# Fitting a minibinder to a DUF4347 domain

How does a small protein grip a surface where exposed aromatic rings lie among amides, charges and backbone groups? It must cover the rings without stranding polar atoms that would otherwise bond to water. That is the problem posed by this DUF4347 domain-containing protein from Eubacteriales.

Target sequence: MGAGYHGGFGETAGSKLLSAAGASSSFVGSRAGDNLKQFALRVKAEDGYTDVVIHGNPDTAEYYYNGKWVYPDHRSVALMIKKDVGYKSGPIRLLSCSAGKKDFGFAQNLANKMGVPVKAPTDTLWVWPNGRITIGPNQFTNTGTWRVFKPKKKGNS

Starting minibinder: QLTIDEALKLVFIVDPNLKVESKDNVKLFPIGDKIYASIKMSKHTFYVYVIGIEDGKYRVIDYFIIEKD

Folding the sequences together gives this model.
Amino acid sequence: MGAGYHGGFGETAGSKLLSAAGASSSFVGSRAGDNLKQFALRVKAEDGYTDVVIHGNPDTAEYYYNGKWVYPDHRSVALMIKKDVGYKSGPIRLLSCSAGKKDFGFAQNLANKMGVPVKAPTDTLWVWPNGRITIGPNQFTNTGTWRVFKPKKKGNS
Amino acid sequence: QLTIDEALKLVFIVDPNLKVESKDNVKLFPIGDKIYASIKMSKHTFYVYVIGIEDGKYRVIDYFIIEKD
Repeated sequence: MGAGYHGGFGETAGSKLLSAAGASSSFVGSRAGDNLKQFALRVKAEDGYTDVVIHGNPDTAEYYYNGKWVYPDHRSVALMIKKDVGYKSGPIRLLSCSAGKKDFGFAQNLANKMGVPVKAPTDTLWVWPNGRITIGPNQFTNTGTWRVFKPKKKGNS
Repeated sequence: QLTIDEALKLVFIVDPNLKVESKDNVKLFPIGDKIYASIKMSKHTFYVYVIGIEDGKYRVIDYFIIEKD
């Protein structure tokens, strides 16, 4: 079962709400049966960023494909971003749980592959009805933060 | 101070058809003068019921949904 369907509360028939208002566009890394749409519809655009909304962990993305969860790496996600509508250039805000937790994890690898800065959270992302985001082990414990990862070679300190 | 059973009793008054698969999915967060009862409905969807005091009694006064990435 594709856990996490939102029951369609406030969901529109089209995907226009997935193109965030403001100066940026959004990519939602999902397939049929993925429930990231409701998360993405609530997120407010951040000027200057292209939003990439995909489930994640410190090392890979996660999405539901062909009846099971798969864990694409930064190279696969980079390809998805470049081929899918909305991304042309510029920094990426990666709305992907814990993608920015490691100093050299998924977010740093993606920044290196894309050649642009990647902004990513250090913990689980929770979106509230008004679009507020908390970053932490639960919805109310906002102990995490956003980190910006600039392109560099692995091991370049 | 509420137990999980007491909180669920209040929740079922306002949402009698709610299916709670396990009490392990229920967490209570006292914040200010309210208690937020968070119920995990799926891997990514959490129902939150706001419990406040009216006329000396606890009752659900609001509810909303929080989505997890």

Nothing here is measured in a laboratory: structures and outcomes alike are computed. Each mutant carries swaps in the binder and is compared with the template, the best design so far.

## Tyrosine 36 to aspartate

Tyr36, on the binder's second strand, rests against the target's Phe140. Would binding suffer with aspartate here?

Prediction: Yes, severely. No reliable complex emerges, probably because a short, charged side chain cannot cover Phe140 as a ring does.

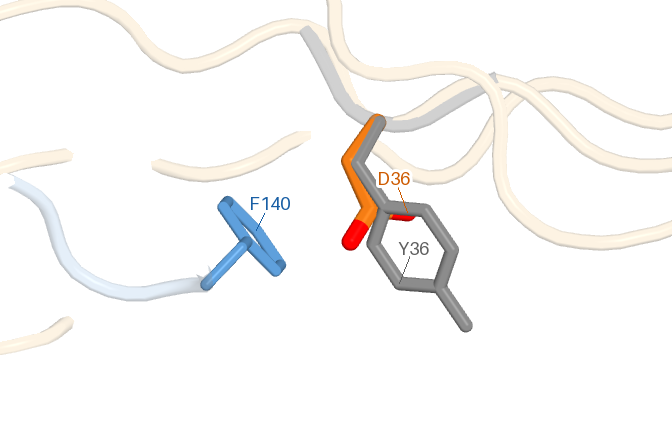
Tyrosine 36 (gray) to aspartate (orange), overlaid on the template's pose beside the target's Phe140 (blue). Dashes in these pictures mark polar contacts in a single prediction; a bond that most other predictions lack is treated as absent in the text.

## Phenylalanine 46 to tyrosine

Phe46, on the third strand, touches the target's Trp126 and Gln139. Is complex formation favoured or disfavoured by tyrosine?

Prediction: Neither, so the template stays. Tyr46 loses Gln139 but keeps Trp126, suggesting that the retained ring suffices.

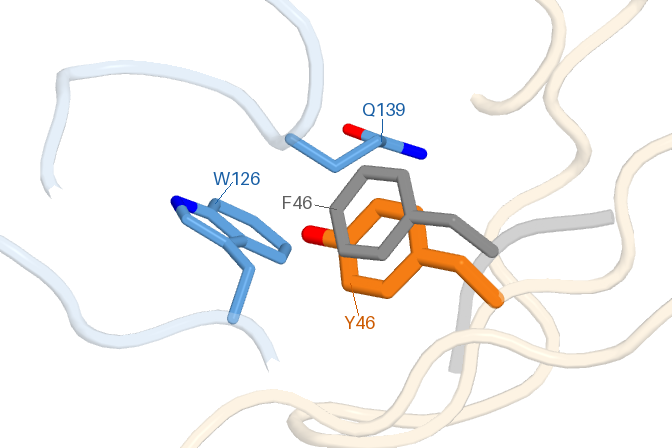
Phenylalanine 46 to tyrosine, with the target's Trp126 and Gln139.

## Tyrosine 36 to glutamate, histidine 44 to aspartate

Tyr36 covers the target's Phe140, while the loop residue His44 meets its Asn35 and Trp69 and hydrogen-bonds to His55. With both made acidic, how does binding compare?

Prediction: It is far worse, with no dependable placement. Trading rings for charges plausibly removes packing, though either swap could be responsible.

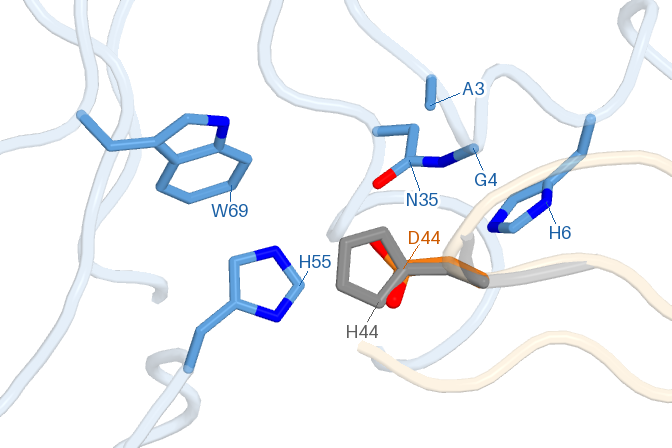
Histidine 44 to aspartate, overlaid near the target's Asn35, His55 and Trp69.

## Isoleucine 66 to tryptophan

Ile66, on the fourth strand, nestles against the target's Trp126, Trp128 and Gln139. Does tryptophan weaken the interaction?

Prediction: Yes, greatly, leaving the binding geometry uncertain. The bulky indole probably overfills a space that suits isoleucine.

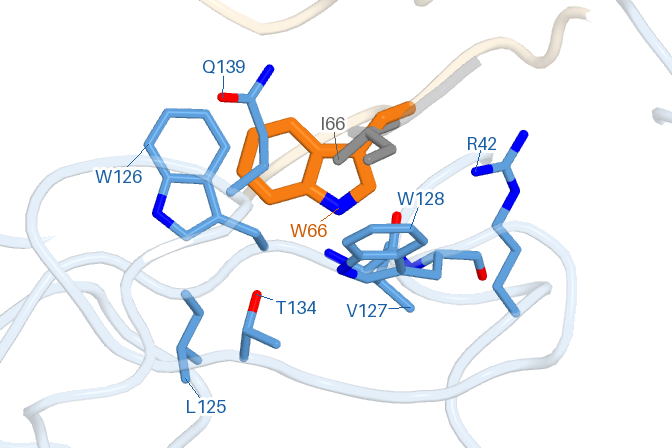
Isoleucine 66 to tryptophan, overlaid near the target's Trp126, Trp128 and Gln139.

## Phenylalanine 29 to asparagine

Phe29, on the first strand, lies against the target's Asn138 and Phe140. Is the asparagine mutant a tighter or looser binder?

Prediction: Much looser, without a credible docked arrangement. Losing the broad aromatic face is the likely cause.

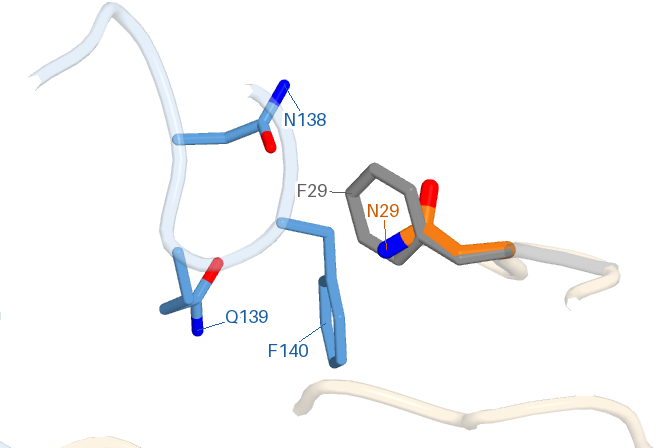
Phenylalanine 29 to asparagine, overlaid beside the target's Asn138 and Phe140.

## Serine 42 to threonine

The binder's Ser42 sits in a loop without lasting target contact. How would binding shift with threonine?

Prediction: Probably not at all, and the template stays. Thr42 is similarly unengaged, which may explain the tolerance, although the binder's Phe46 loses touch with the target's Gln139.

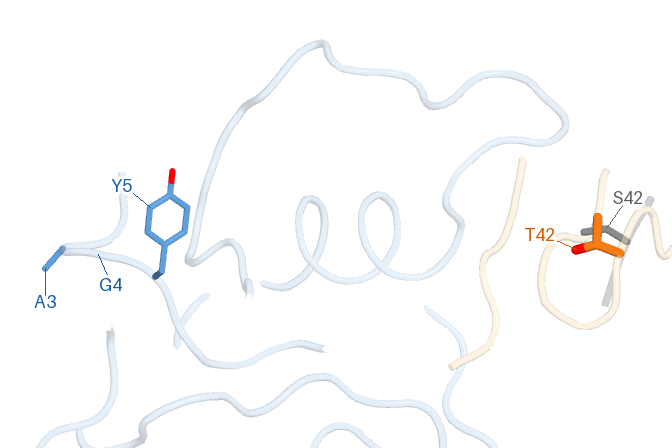
Serine 42 to threonine, with the target's Ala3, Gly4 and Tyr5.

## Phenylalanine 29 to leucine

Phe29 contacts the target's Asn138 and Phe140. If leucine took its place, would binding suffer?

Prediction: Yes, badly; no convincing complex forms. Since leucine fares as poorly as asparagine, this position seems to need a ring's size or flatness beyond mere hydrophobicity.

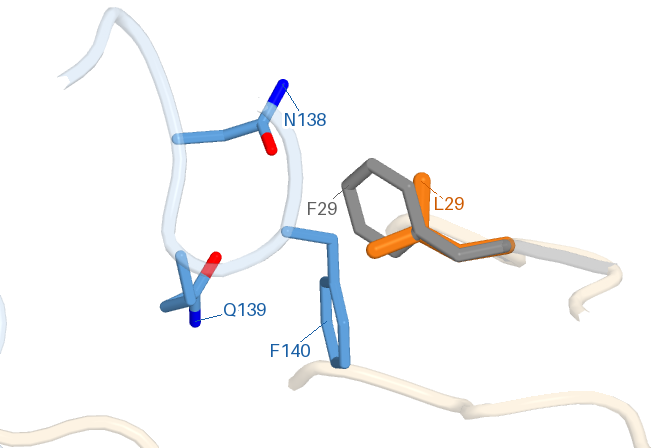
Phenylalanine 29 to leucine, overlaid near the target's Asn138, Gln139 and Phe140.

## Isoleucine 66 to tyrosine, lysine 68 to phenylalanine

Ile66 meets the target's Trp126, Trp128 and Gln139, and Lys68 lies along its Thr124 and Trp126. Do these aromatic swaps favour or disfavour the complex?

Prediction: They strongly disfavour it, and placement becomes unreliable. Crowding at position 66 would fit the tryptophan result, but the effect of Phe68 cannot be separated.

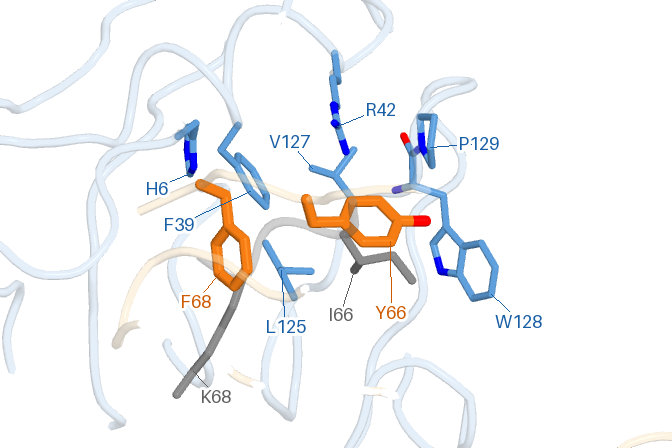
Isoleucine 66 to tyrosine and lysine 68 to phenylalanine, overlaid near the target's Leu125, Val127 and Trp128.

## Phenylalanine 46 to leucine, phenylalanine 64 to valine

Phe46 touches the target's Trp126 and Gln139, and Phe64 leans on its Trp128 and Pro129. After both swaps, how does the mutant compare?

Prediction: It binds far worse and finds no trustworthy position. Smaller side chains probably leave the target's tryptophans poorly covered, though neither swap is isolated.

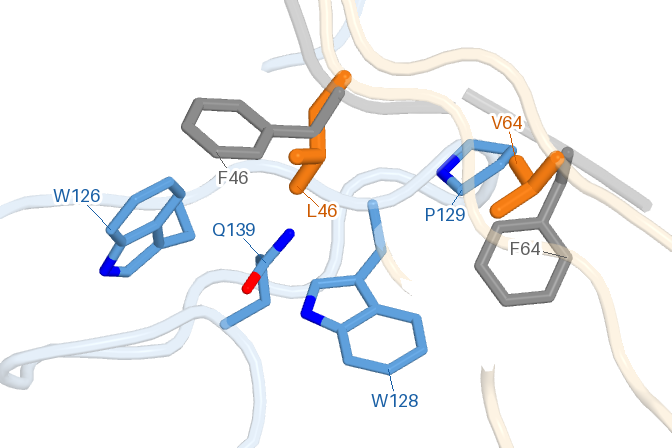
Phenylalanine 46 to leucine and phenylalanine 64 to valine, overlaid near the target's Trp126, Trp128 and Pro129.

## Isoleucine 31 to leucine, serine 38 to methionine

Ile31 touches the target's Phe140, and Ser38 hydrogen-bonds to its Gln139. Does this pair of swaps weaken the interaction?

Prediction: Yes, sharply, with no clear binding mode. Methionine lacks serine's hydroxyl and needs more room, while leucine branches differently from isoleucine; either might spoil the fit.

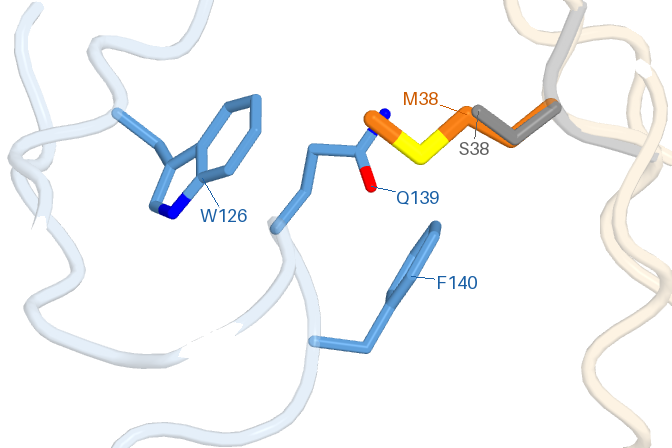
Serine 38 to methionine, overlaid near the target's Trp126, Gln139 and Phe140.

## Glutamate 67 to arginine, aspartate 69 to proline

Glu67 touches the target's Gln38 and Phe39 and pairs backbones with Val127. The terminal Asp69 meets its Phe39 and Ser96 and hydrogen-bonds with His55, Cys97 and Leu125. Is the double mutant tighter or looser?

Prediction: Neither, so the template stays. Arg67 keeps the backbone pairing and reaches the target's Asn35, but approaches the like-charged Arg42. Pro69 retains some packing without hydrogen bonds, and the binder's His44 loses its bond to His55. The contacts do not explain why these losses cost so little.

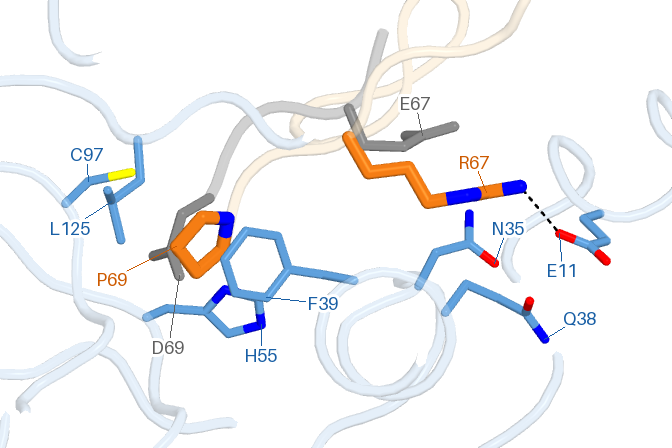
Glutamate 67 to arginine and aspartate 69 to proline, with the target's Gln38, Phe39, Cys97 and Leu125.

## Tyrosine 63 to lysine, isoleucine 65 to threonine

On the fourth strand, Tyr63 has no persistent target contact, while Ile65's backbone hydrogen-bonds to the target's Arg42. How would binding shift with both swaps?

Prediction: It would probably strengthen greatly, and this mutant becomes the template. Thr65 keeps the backbone bond and adds a side-chain bond to Arg42, while Lys63 stays unengaged. The hydroxyl may help in this pose, but neither swap can claim the gain alone.

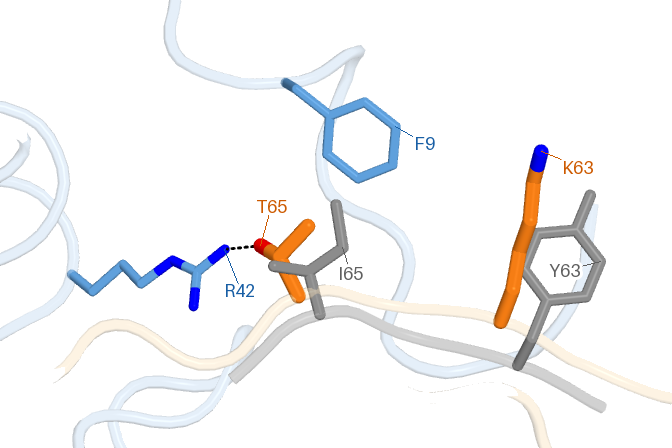
Tyrosine 63 to lysine and isoleucine 65 to threonine, with the target's Phe9 and Arg42.

## Isoleucine 31 to glutamate

Ile31, on the first strand, sits against the target's Phe140. Would binding suffer with glutamate?

Prediction: Yes, heavily, and no dependable complex remains. A carboxylate is probably a poor substitute for close hydrocarbon packing against that ring.

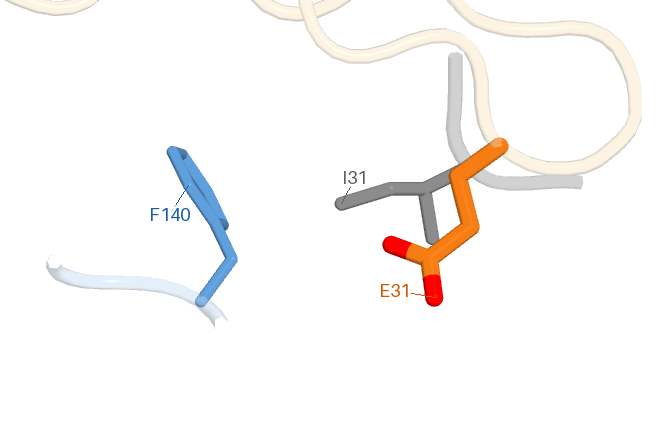
Isoleucine 31 to glutamate, overlaid beside the target's Phe140.

## Lysine 63 to tryptophan, glutamate 67 to threonine

Lys63 lacks a regular partner. Glu67 now hydrogen-bonds to the target's Asn35, touches Gln38 and Phe39, and pairs with Val127. Do these swaps favour or disfavour the complex?

Prediction: They disfavour it, so the template stays. Trp63 finds no steady partner. Thr67 keeps the target's Val127 and Phe39 and gains Leu36, but loses Asn35 and Gln38; the binder's Thr65 also loses its backbone bond to Arg42. Threonine's shorter reach may matter, though tryptophan could contribute.

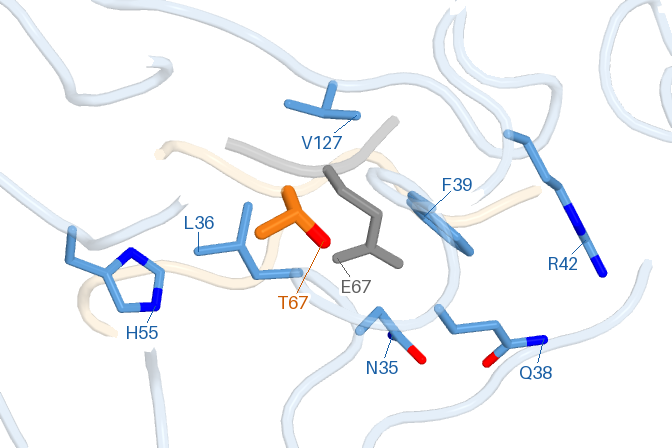
Glutamate 67 to threonine, with the target's Asn35, Leu36, Phe39 and Val127.

## Aspartate 69 to alanine

Asp69 touches the target's Phe39 and Ser96. Its side chain bonds to Cys97's backbone, and its own backbone to His55 and Leu125. With alanine, how does binding compare?

Prediction: It is better, making this mutant the template. The pose shifts: Ala69 gives up Phe39 and Cys97, keeps its backbone bonds, and gains the target's Leu36 and a backbone bond with Gly56. The binder's His44 trades Asn35 for a bond to Glu62, and Thr65 trades Arg42 for Phe39. A small, neutral side chain may let the terminus settle more comfortably.

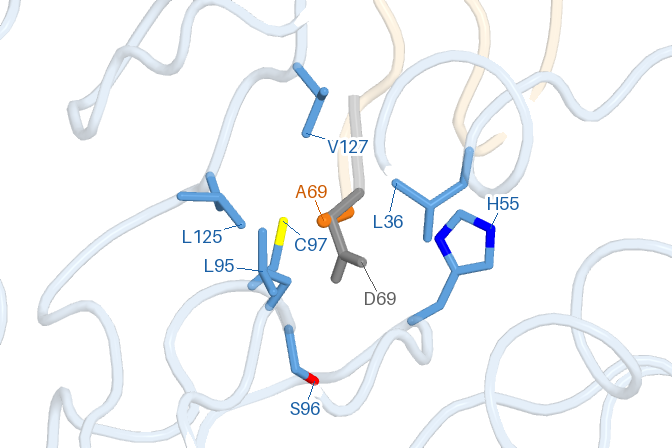
Aspartate 69 to alanine, with the target's Leu36, His55, Ser96 and Leu125.

## Threonine 65 to isoleucine

Thr65 now rests against the target's Phe39. Does restoring isoleucine weaken the interaction?

Prediction: No, it is essentially unaffected, and the template stays. Ile65 also touches Phe39, so the hydroxyl seems dispensable in this pose. That hints at a role for Lys63 in the earlier gain, though the shifted pose leaves this uncertain.

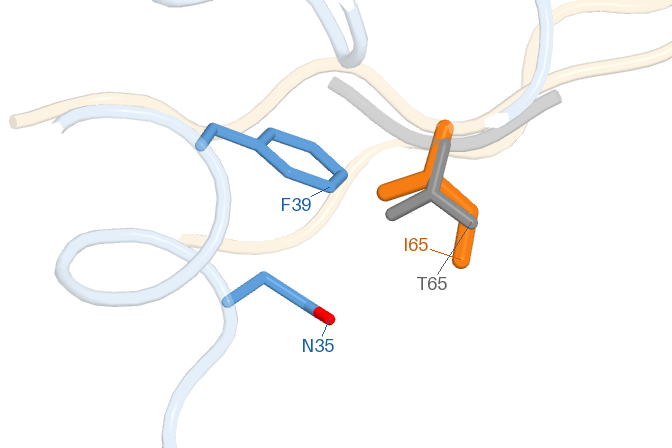
Threonine 65 to isoleucine, with the target's Asn35 and Phe39.

## What does this target want?

The best design carries tyrosine 63 to lysine, isoleucine 65 to threonine and aspartate 69 to alanine. Its modelled interface is confident, and it is predicted to bind far better than the starting design.

Final minibinder: QLTIDEALKLVFIVDPNLKVESKDNVKLFPIGDKIYASIKMSKHTFYVYVIGIEDGKYRVIDKFTIEKA

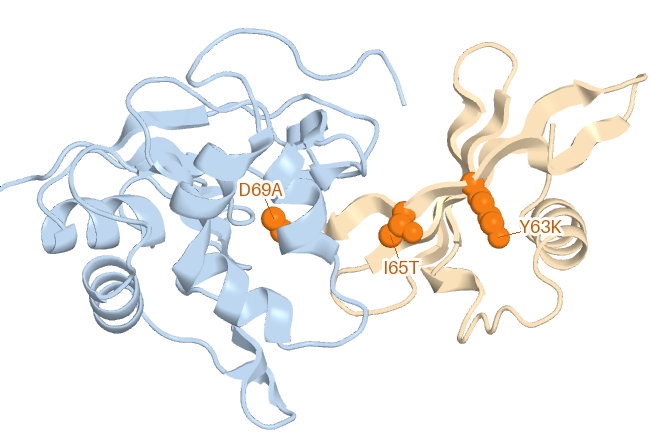
The final complex, with the target pale blue, the binder pale orange and changed side chains as orange spheres.

The predictions favor covering the target's rings with closely fitting side chains. Around its Phe140, that means aromatic residues at binder positions 29 and 36 and isoleucine at 31. Against its Trp126 and Trp128, they favor phenylalanine or tyrosine at 46 and compact isoleucine at 66. The binder's Ser38, His44, Phe64 and Lys68 look worth keeping, though each was changed only alongside another residue.

The favored design also pairs its backbone at 67 and 69 with the target's Val127 and Leu125, ends in alanine, and forms a salt bridge from Lys43 to the target's Glu62. It keeps lysine at 63, while 65 accepts threonine or isoleucine. The predictions argue against acids facing Phe140, losing the ring at 29, and bulky aromatics at 66.